A phenylalanine on a helix marks this site, amid leucine and methionine side chains and with polar residues around the edge. The target is an HPt domain-containing protein from Arthrobacter, possibly just one domain of it, and the binder is a nanobody. All structures and substitution effects here are computed rather than measured.

Target sequence: MQVLPLVDLAVLSELESQLNDPLPAKAFAGDYVAGFPERQLRLRDSVGGRDLPAALDAALSLRNASTMVGAARLAGLATDVLAAVGAADLETLRRLLPLVERCGLETVEDLRSGYLADAVIRLPQDRGGVSR

Starting nanobody: EVQLVESGGGLVQAGGSLRLSCAASGRTDSINLMGWFRQAPGKERTFVARIIWNSGSTYYADSVKGRFTISRDNAKNTVYLQMNSLKPEDTAIYYCAAWGLDSSGAVKLYWGQGTQVTVSS

The two are predicted to dock like this:
């Protein structure tokens, strides 16, 4: 496997199994989606301001939260950001930020339209899979 | 790694109250969600309540809504379960759990040892 998925649903499925209830897992993923804009702004502001300690904190927060909801591709990008912060590699950070931002938007939309849609609009399903 | 230690269990009469505590130690900065489960004799372990550490957002099983309250103390890395209007059906071993990262960066659900709650009629 060379390309990480936007969302690895095995992570959330395991949480559902351990909680023995899908609803608290969906609420957890919903909180990730709701909090994502603030997390992204923290990263952008800290890198733009060349505040490497703040950028480290922001990148760690992004990587950890993304890992816990199964946002594997974004967690991978966050790991790359952490490495660039550790090396004080501002050029790589500038290149990575737009990739992180695009991947984050895609991840949030995938969660909103896929995993979270079943909890919010769950009726006898006559719509096919939601493309987006 | 993360260690979880529950306390506050005991024997109480129906209609009474208890407050459970779960103290987290170790790699607590990797925890994102904490919660409570319970296991009655001969039954499977079932969800009770959880709180998301950063937001404070709570979620409850239907069977305890309005009677139980989950809360947190950030300074002590501790989660509480206030249990009011207890019924004999609430008798169980109560387990604390945390959803976090292990030392390799993989997700893991950590468990405490459990604390017994017995509600007499």
């Amino acid at each position: 496997m060379q390309v990480l998925p936007l969302v690895d649903l095995a992570v959330l499925s395991e949480l559902e199994s351990q909680l023995n209830d899908p609803l608290p897992a969906k609420a957890f993923a919903g909180d990730y989606v709701a909090g994502f804009p603030e997390r992204q702004l923290r990263l952008r502001d800290s890198v733009g301001g060349r505040d490497l300690p703040a950028a480290l904190d922001a990148a760690l927060s992004l990587r950890n939260a993304s890992t816990m909801v199964g946002a594997a591709r974004l967690a991978g990008l966050a790991t790359d950001v952490l490495a660039a912060v550790g090396a004080a590699d501002l050029e790589t950070l500038r290149r990575l930020l737009p990739l992180v931002e695009r991947c984050g938007l895609e991840t949030v939309e995938d969660l909103r339209s896929g995993y979270l849609a079943d909890a919010v609009i769950r009726l006898p399903q006559d719509r096919g899979g939601v493309s987006r | 790694e993360v260690q979880l230690v529950e306390s506050g269990g005991g024997l109480v009469q129906a209609g009474g109250s208890l407050r459970l505590s779960c103290a987290a130690s170790g790699r607590t900065d990797s925890i994102n969600l904490m919660g409570w489960f319970r296991q009655a004799p001969g039954k499977e372990r079932t969800f009770v309540a959880r709180i998301i550490w950063n937001s404070g957002s709570t979620y409850y099983a239907d069977s305890v809504k309005g009677r139980f309250t989950i809360s947190r103390d950030n300074a002590k890395n501790t989660v509480y379960l206030q249990m009011n209007s207890l019924k004999p059906e609430d008798t169980a071993i109560y387990y604390c759990a945390a959803w976090g990262l292990d030392s390799s960066g993989a997700v893991k659900l950590y468990w405490g040892q459990g604390t017994q709650v017995t509600v007499s009629s």

Numbering runs sequentially along each chain, not by an antibody scheme. At the start, the nanobody's CDR1 rests on target Phe28 and Met68, CDR2 spans target Leu23 to Asp31, and CDR3 lies across target Val11, Leu15, Phe28 and Met68. Each round modifies the incumbent, the best design so far.

Round 1 changes Leu109 to Tyr in CDR3, and the predicted effect is negative. Both side chains touch target Gln18, but binder Trp99 loses its hydrogen bond to the target's Met68 backbone, and binder Val107 leaves target Val11 and Thr67. The larger ring may unsettle the loop.

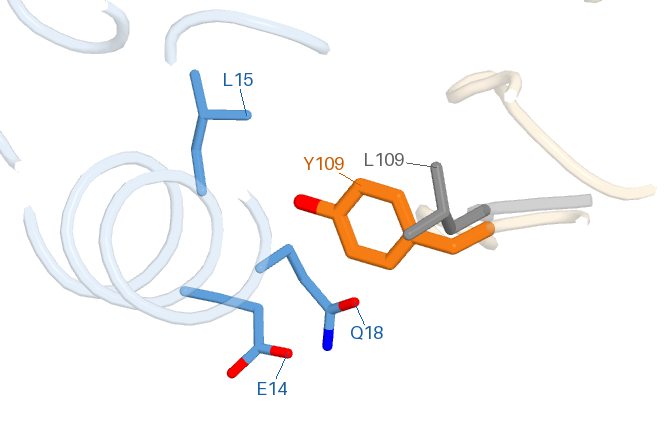
Leu109 to Tyr near Glu14, Leu15 and Gln18, with the old side chain gray, the new one orange and target residues blue. In every panel, a dashed line is a polar contact in that particular model; some don't hold up in repeat predictions, and the text doesn't count them.

Round 2 combines Asn32 to Met in CDR1 with Leu109 to Tyr, and is predicted to be severely damaging. Asn32 normally lies against target Phe28 and Met68, but this variant cannot be placed reliably. Since Tyr109 alone costs less, Met32 probably adds to the harm.

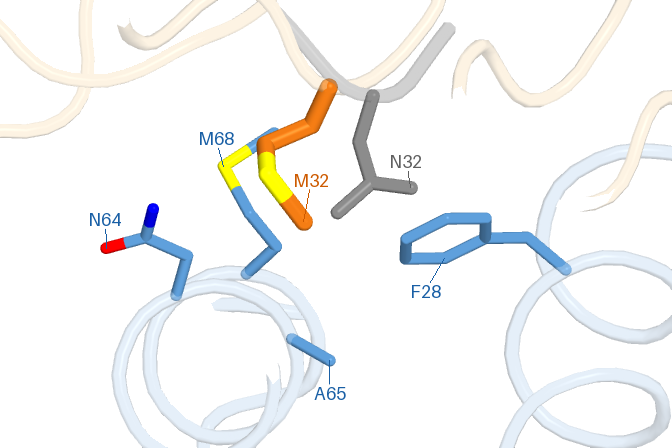
Asn32 to Met near target Phe28, Asn64, Ala65 and Met68.

Round 3 tries Trp99 to Tyr in CDR3, which is predicted to be tolerated, with little change. Tyrosine keeps the packing on target Leu15 and Phe28 and the hydrogen bond to the Met68 backbone, and also packs on Met68. Either ring seems to suit this hydrophobic patch. The starting design remains the incumbent.

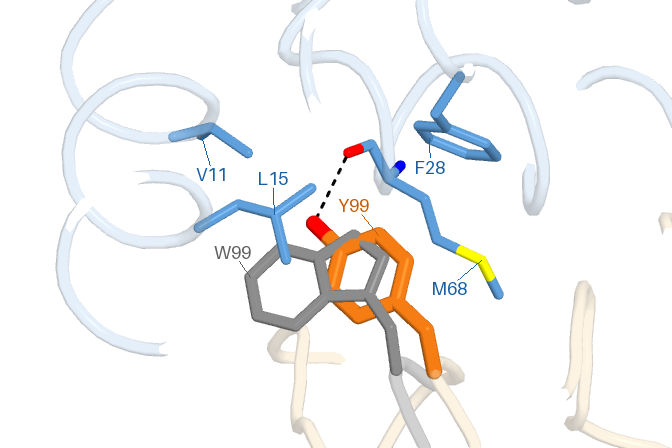
Trp99 to Tyr among target Val11, Leu15, Phe28 and Met68.

Round 4 pairs Ser57 to Tyr in CDR2 with Trp99 to Phe, and the modelled interaction gets much weaker. No dependable pose emerges. Tyrosine replaces a small hydrogen-bond partner of target Asp31, and phenylalanine has no side-chain donor for the Met68 backbone, so either could be responsible.

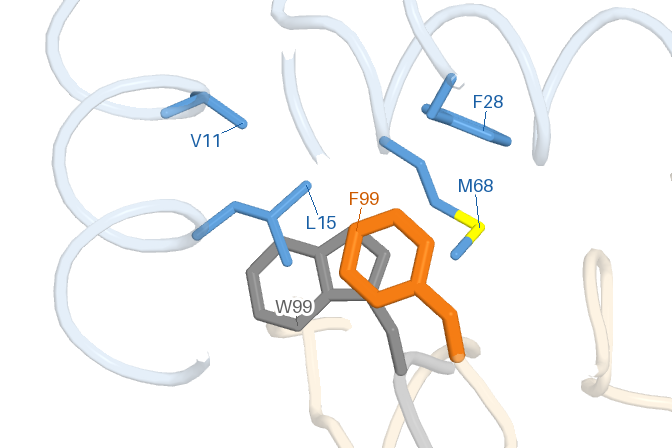
Trp99 to Phe among target Val11, Leu15, Phe28 and Met68.

Round 5 makes Leu33 to Met in CDR1 along with Trp99 to Tyr, and is predicted to strengthen binding. Met33 contacts target Phe28 as leucine does, and Tyr99 repeats its round 3 contacts. Tyr99 alone is neutral, which points to Met33, whose flexible chain may fit the ring better. Both join the incumbent.

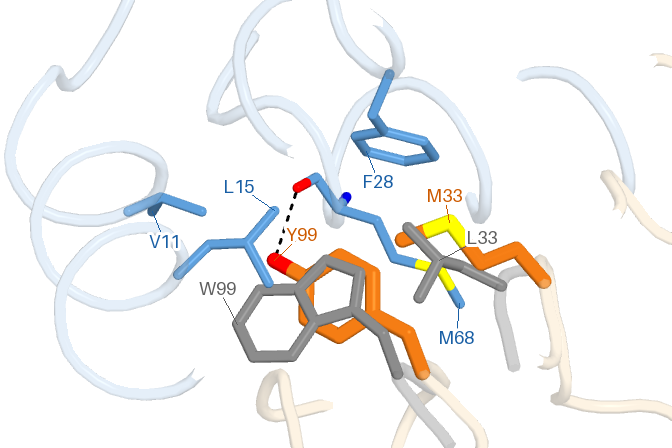
Trp99 to Tyr and Leu33 to Met near target Val11, Leu15, Phe28 and Met68.

Round 6, Asn54 to Lys in CDR2 with Tyr99 to Pro, underperforms badly in silico. The complex has no trustworthy arrangement. Asn54 has no stable target contact to lose, so the likelier cause is proline, which removes the ring serving target Leu15, Phe28 and Met68.

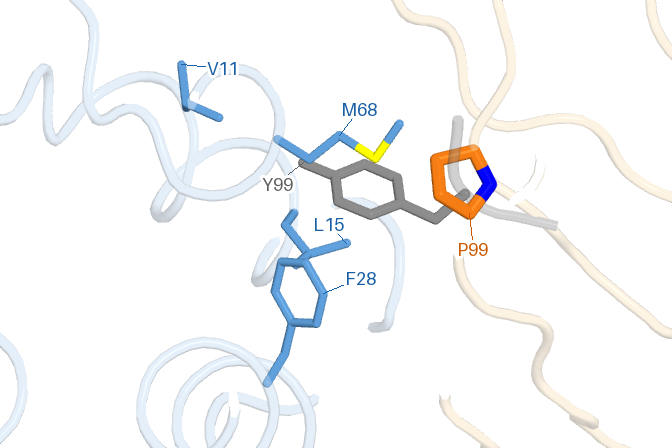
Tyr99 to Pro, overlaid on the earlier design's pose, with target Val11, Leu15, Phe28 and Met68.

Round 7 changes Tyr99 to Trp and Gly100 to Met, and is predicted to weaken binding. Trp99 covers the same target residues but lacks the hydrogen bond to Met68, which Met100, like glycine, only grazes. Tryptophan makes that bond in the starting design, so losing glycine's flexibility may be the problem.

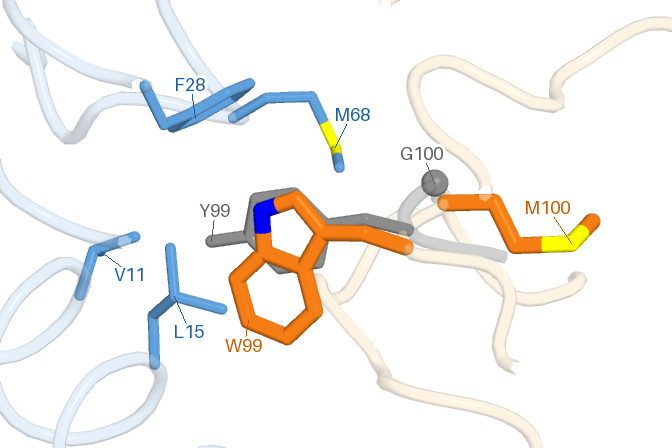
Tyr99 to Trp and Gly100 to Met near target Val11, Leu15, Phe28 and Met68.

Round 8 introduces Val107 to Pro in CDR3, which is predicted to be advantageous. The incumbent's valine touches target Thr67 and Met68, and proline reaches Val11 too. Binder Leu109 gains target Leu19, while binder Tyr59 loses target Leu23. Proline's rigid ring may hold the loop in a useful shape, and it is carried forward.

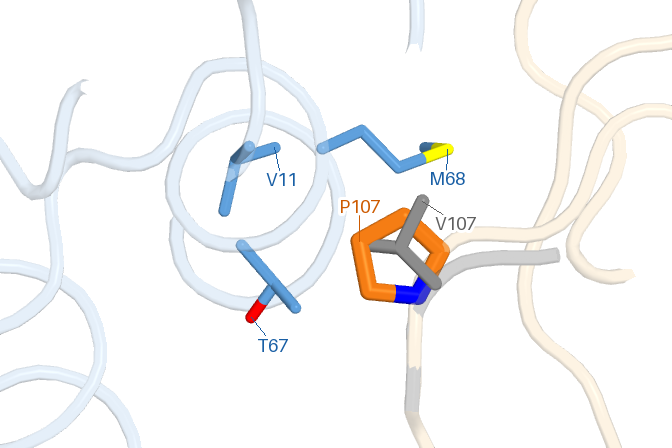
Val107 to Pro beside target Val11, Thr67 and Met68.

Round 9 makes Tyr99 to Phe and Pro107 to Ile, with a strongly negative predicted effect. Phe99 loses target Phe28 and, lacking a hydroxyl, the hydrogen bond to Met68. Ile107 keeps Met68 but loses Val11 and Thr67. Both positions give up contacts, so the cost cannot be assigned to one.

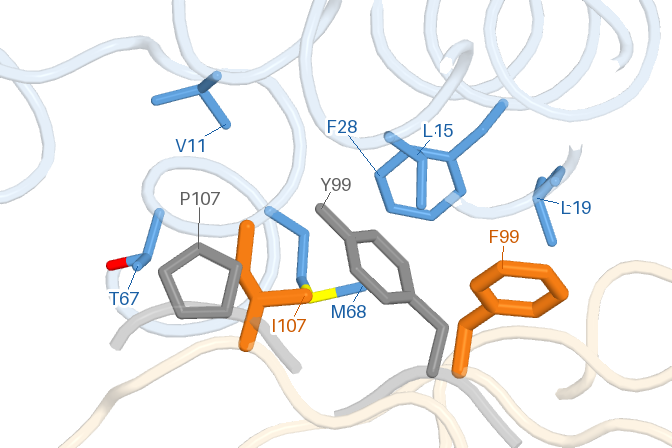
Tyr99 to Phe and Pro107 to Ile near target Val11, Leu15, Leu19, Phe28, Thr67 and Met68.

Round 10 changes Arg50 to Trp and Asn54 to Asp in CDR2, and the modelled interaction gets stronger. Position 50 trades a salt bridge with target Asp31 for packing on Pro24 and a hydrogen bond to its backbone. Asp54 forms a new salt bridge with target Arg39. The pose shifts, bringing binder Ser55 into a hydrogen bond with Asp31, and framework Phe37 and Phe47 onto target Pro24 and Leu23 respectively. Both substitutions are kept, though their shares of the gain are unknown.

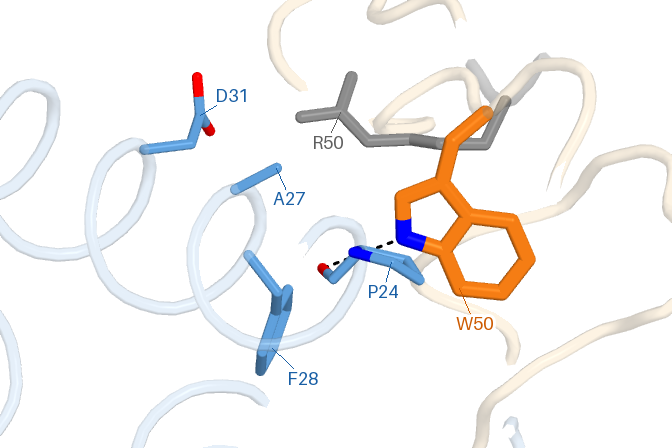
Arg50 to Trp near target Pro24, Ala27, Phe28 and Asp31.

Round 11, Pro107 to Leu with Leu109 to Gly, is predicted to weaken binding greatly. Leu107 swaps target Thr67 for Met68, and Gly109 replaces packing on target Gln18 and Leu19 with a backbone hydrogen bond to Gln18. Binder Tyr99 loses Phe28 and its bond to Met68, and Trp50 its bond to Pro24. New contacts from binder Met33 to Leu15 and Tyr99 to Gln18 apparently cannot compensate.

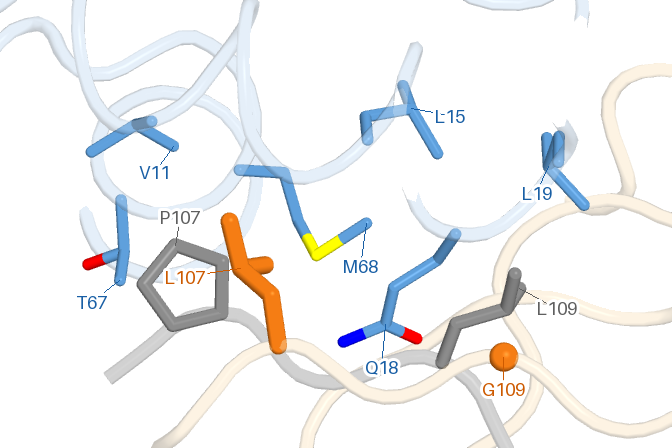
Pro107 to Leu and Leu109 to Gly near target Val11, Leu15, Gln18, Leu19, Thr67 and Met68.

Round 12 couples Pro107 to Leu with Leu109 to Tyr, and underperforms in silico. Leu107 adds target Met68, and Tyr109 exchanges target Leu19 for Leu15. However, the pose moves, binder Asn32 and Tyr99 both leave Phe28, and Trp50 loses its bond to Pro24. As in round 1, Tyr109 accompanies losses elsewhere.

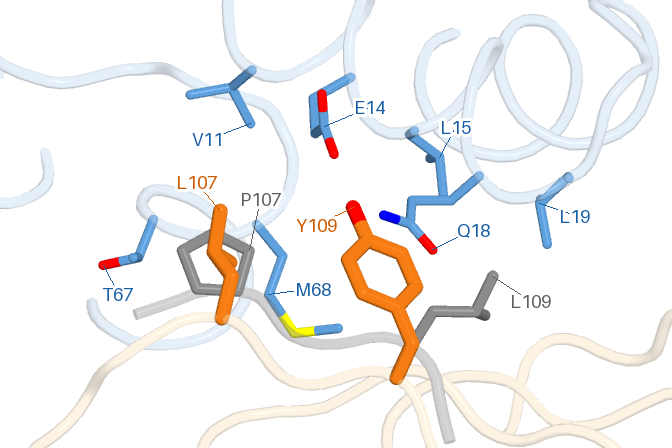
Pro107 to Leu and Leu109 to Tyr near target Val11, Glu14, Leu15, Gln18, Leu19, Thr67 and Met68.

Round 13 tests Trp50 to Ile, and the predicted effect is positive. Isoleucine still packs on target Pro24 but gives up the backbone hydrogen bond, which therefore seems dispensable. The contacts do not explain the gain, though a smaller side chain may fit more easily. Ile50 enters the incumbent.

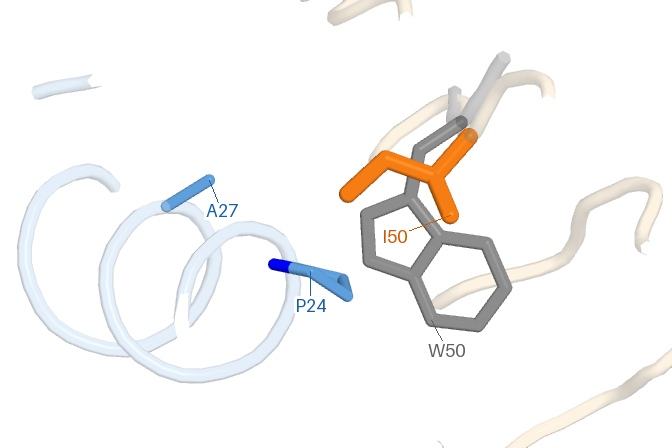
Trp50 to Ile beside target Pro24 and Ala27.

Round 14 makes Asp29 to Leu in CDR1 and Ser55 to Lys, and is predicted to be tolerated, without gain. Position 29 has no lasting target contact either way. Lys55 gives up serine's hydrogen bond and merely brushes target Asp31, Ala34, Gly35 and Glu38, while binder Asp54 comes near the like-charged Asp31. Neither substitution is kept.

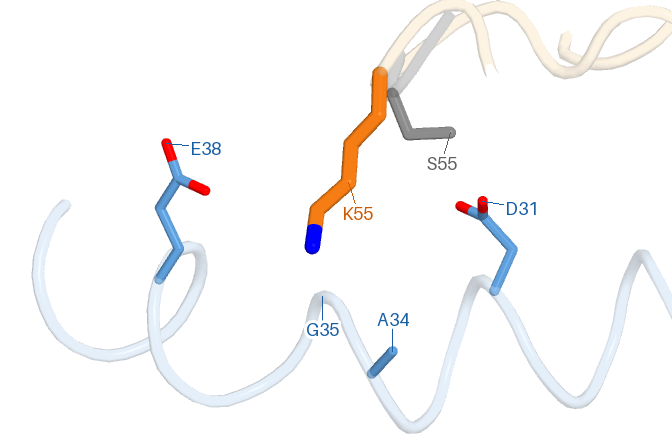
Ser55 to Lys near target Asp31, Ala34, Gly35 and Glu38.

Round 15 changes Asp54 to Arg and Leu109 to Met, leaving predicted binding about the same. Arg54 exchanges the salt bridge with target Arg39 for bridges with Asp31 and Glu38 and packs on Gly35, but sits close to Arg39's positive charge. Binder Ser57 loses its bond to Asp31, and Met109 keeps target Leu19 but not Gln18. Gains and losses may cancel, and the incumbent stays.

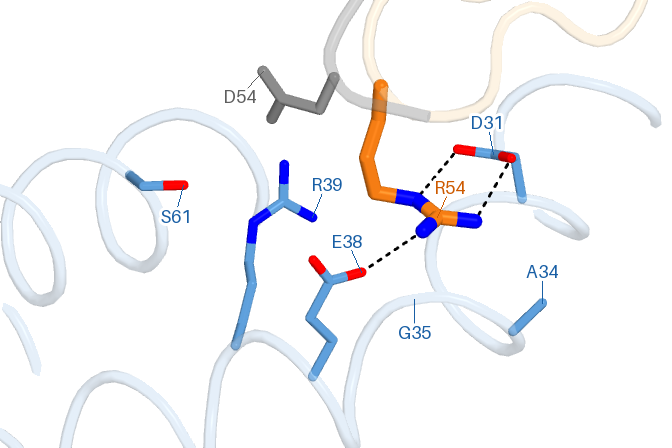
Asp54 to Arg near target Asp31, Ala34, Gly35, Glu38, Arg39 and Ser61.

The best design overall is that of round 13, carrying Met33, Ile50, Asp54, Tyr99 and Pro107. It far outperforms the start in silico, and its interface is predicted with confidence.

Final nanobody: EVQLVESGGGLVQAGGSLRLSCAASGRTDSINMMGWFRQAPGKERTFVAIIIWDSGSTYYADSVKGRFTISRDNAKNTVYLQMNSLKPEDTAIYYCAAYGLDSSGAPKLYWGQGTQVTVSS

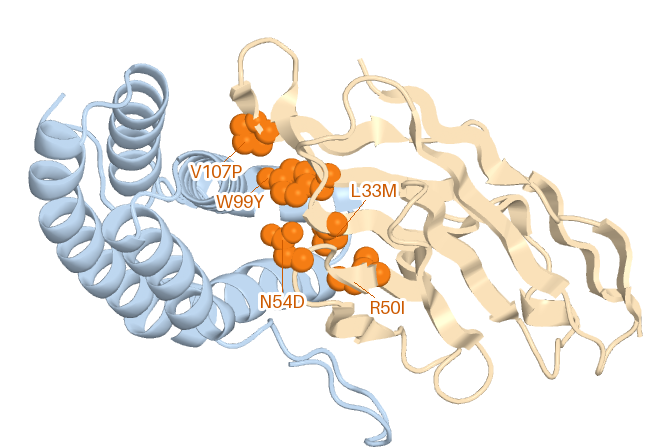
The final complex, with the target pale blue, the binder pale orange and side chains that differ from the start as orange spheres.

The predictions favor close coverage of the target's hydrophobic patch. Binder position 99 suits an aromatic hydrogen-bond donor, Tyr or Trp, that packs on Leu15 and Phe28 and reaches the Met68 backbone. Around it, they favor Asn32 and Met33 on Phe28, Pro107 on Val11, Thr67 and Met68, and a medium aliphatic side chain at 109 on Leu19. In CDR2 they favor Ile50 on target Pro24, with Ser55 and Ser57 bonding to target Asp31. Position 54 can apparently take either charge, pairing with target Arg39 or with Asp31 and Glu38. They disfavor Tyr at 109 and, on evidence from paired substitutions only, Met at 32, Tyr at 57, Phe or Pro at 99, Met at 100, Leu or Ile at 107 and Gly at 109.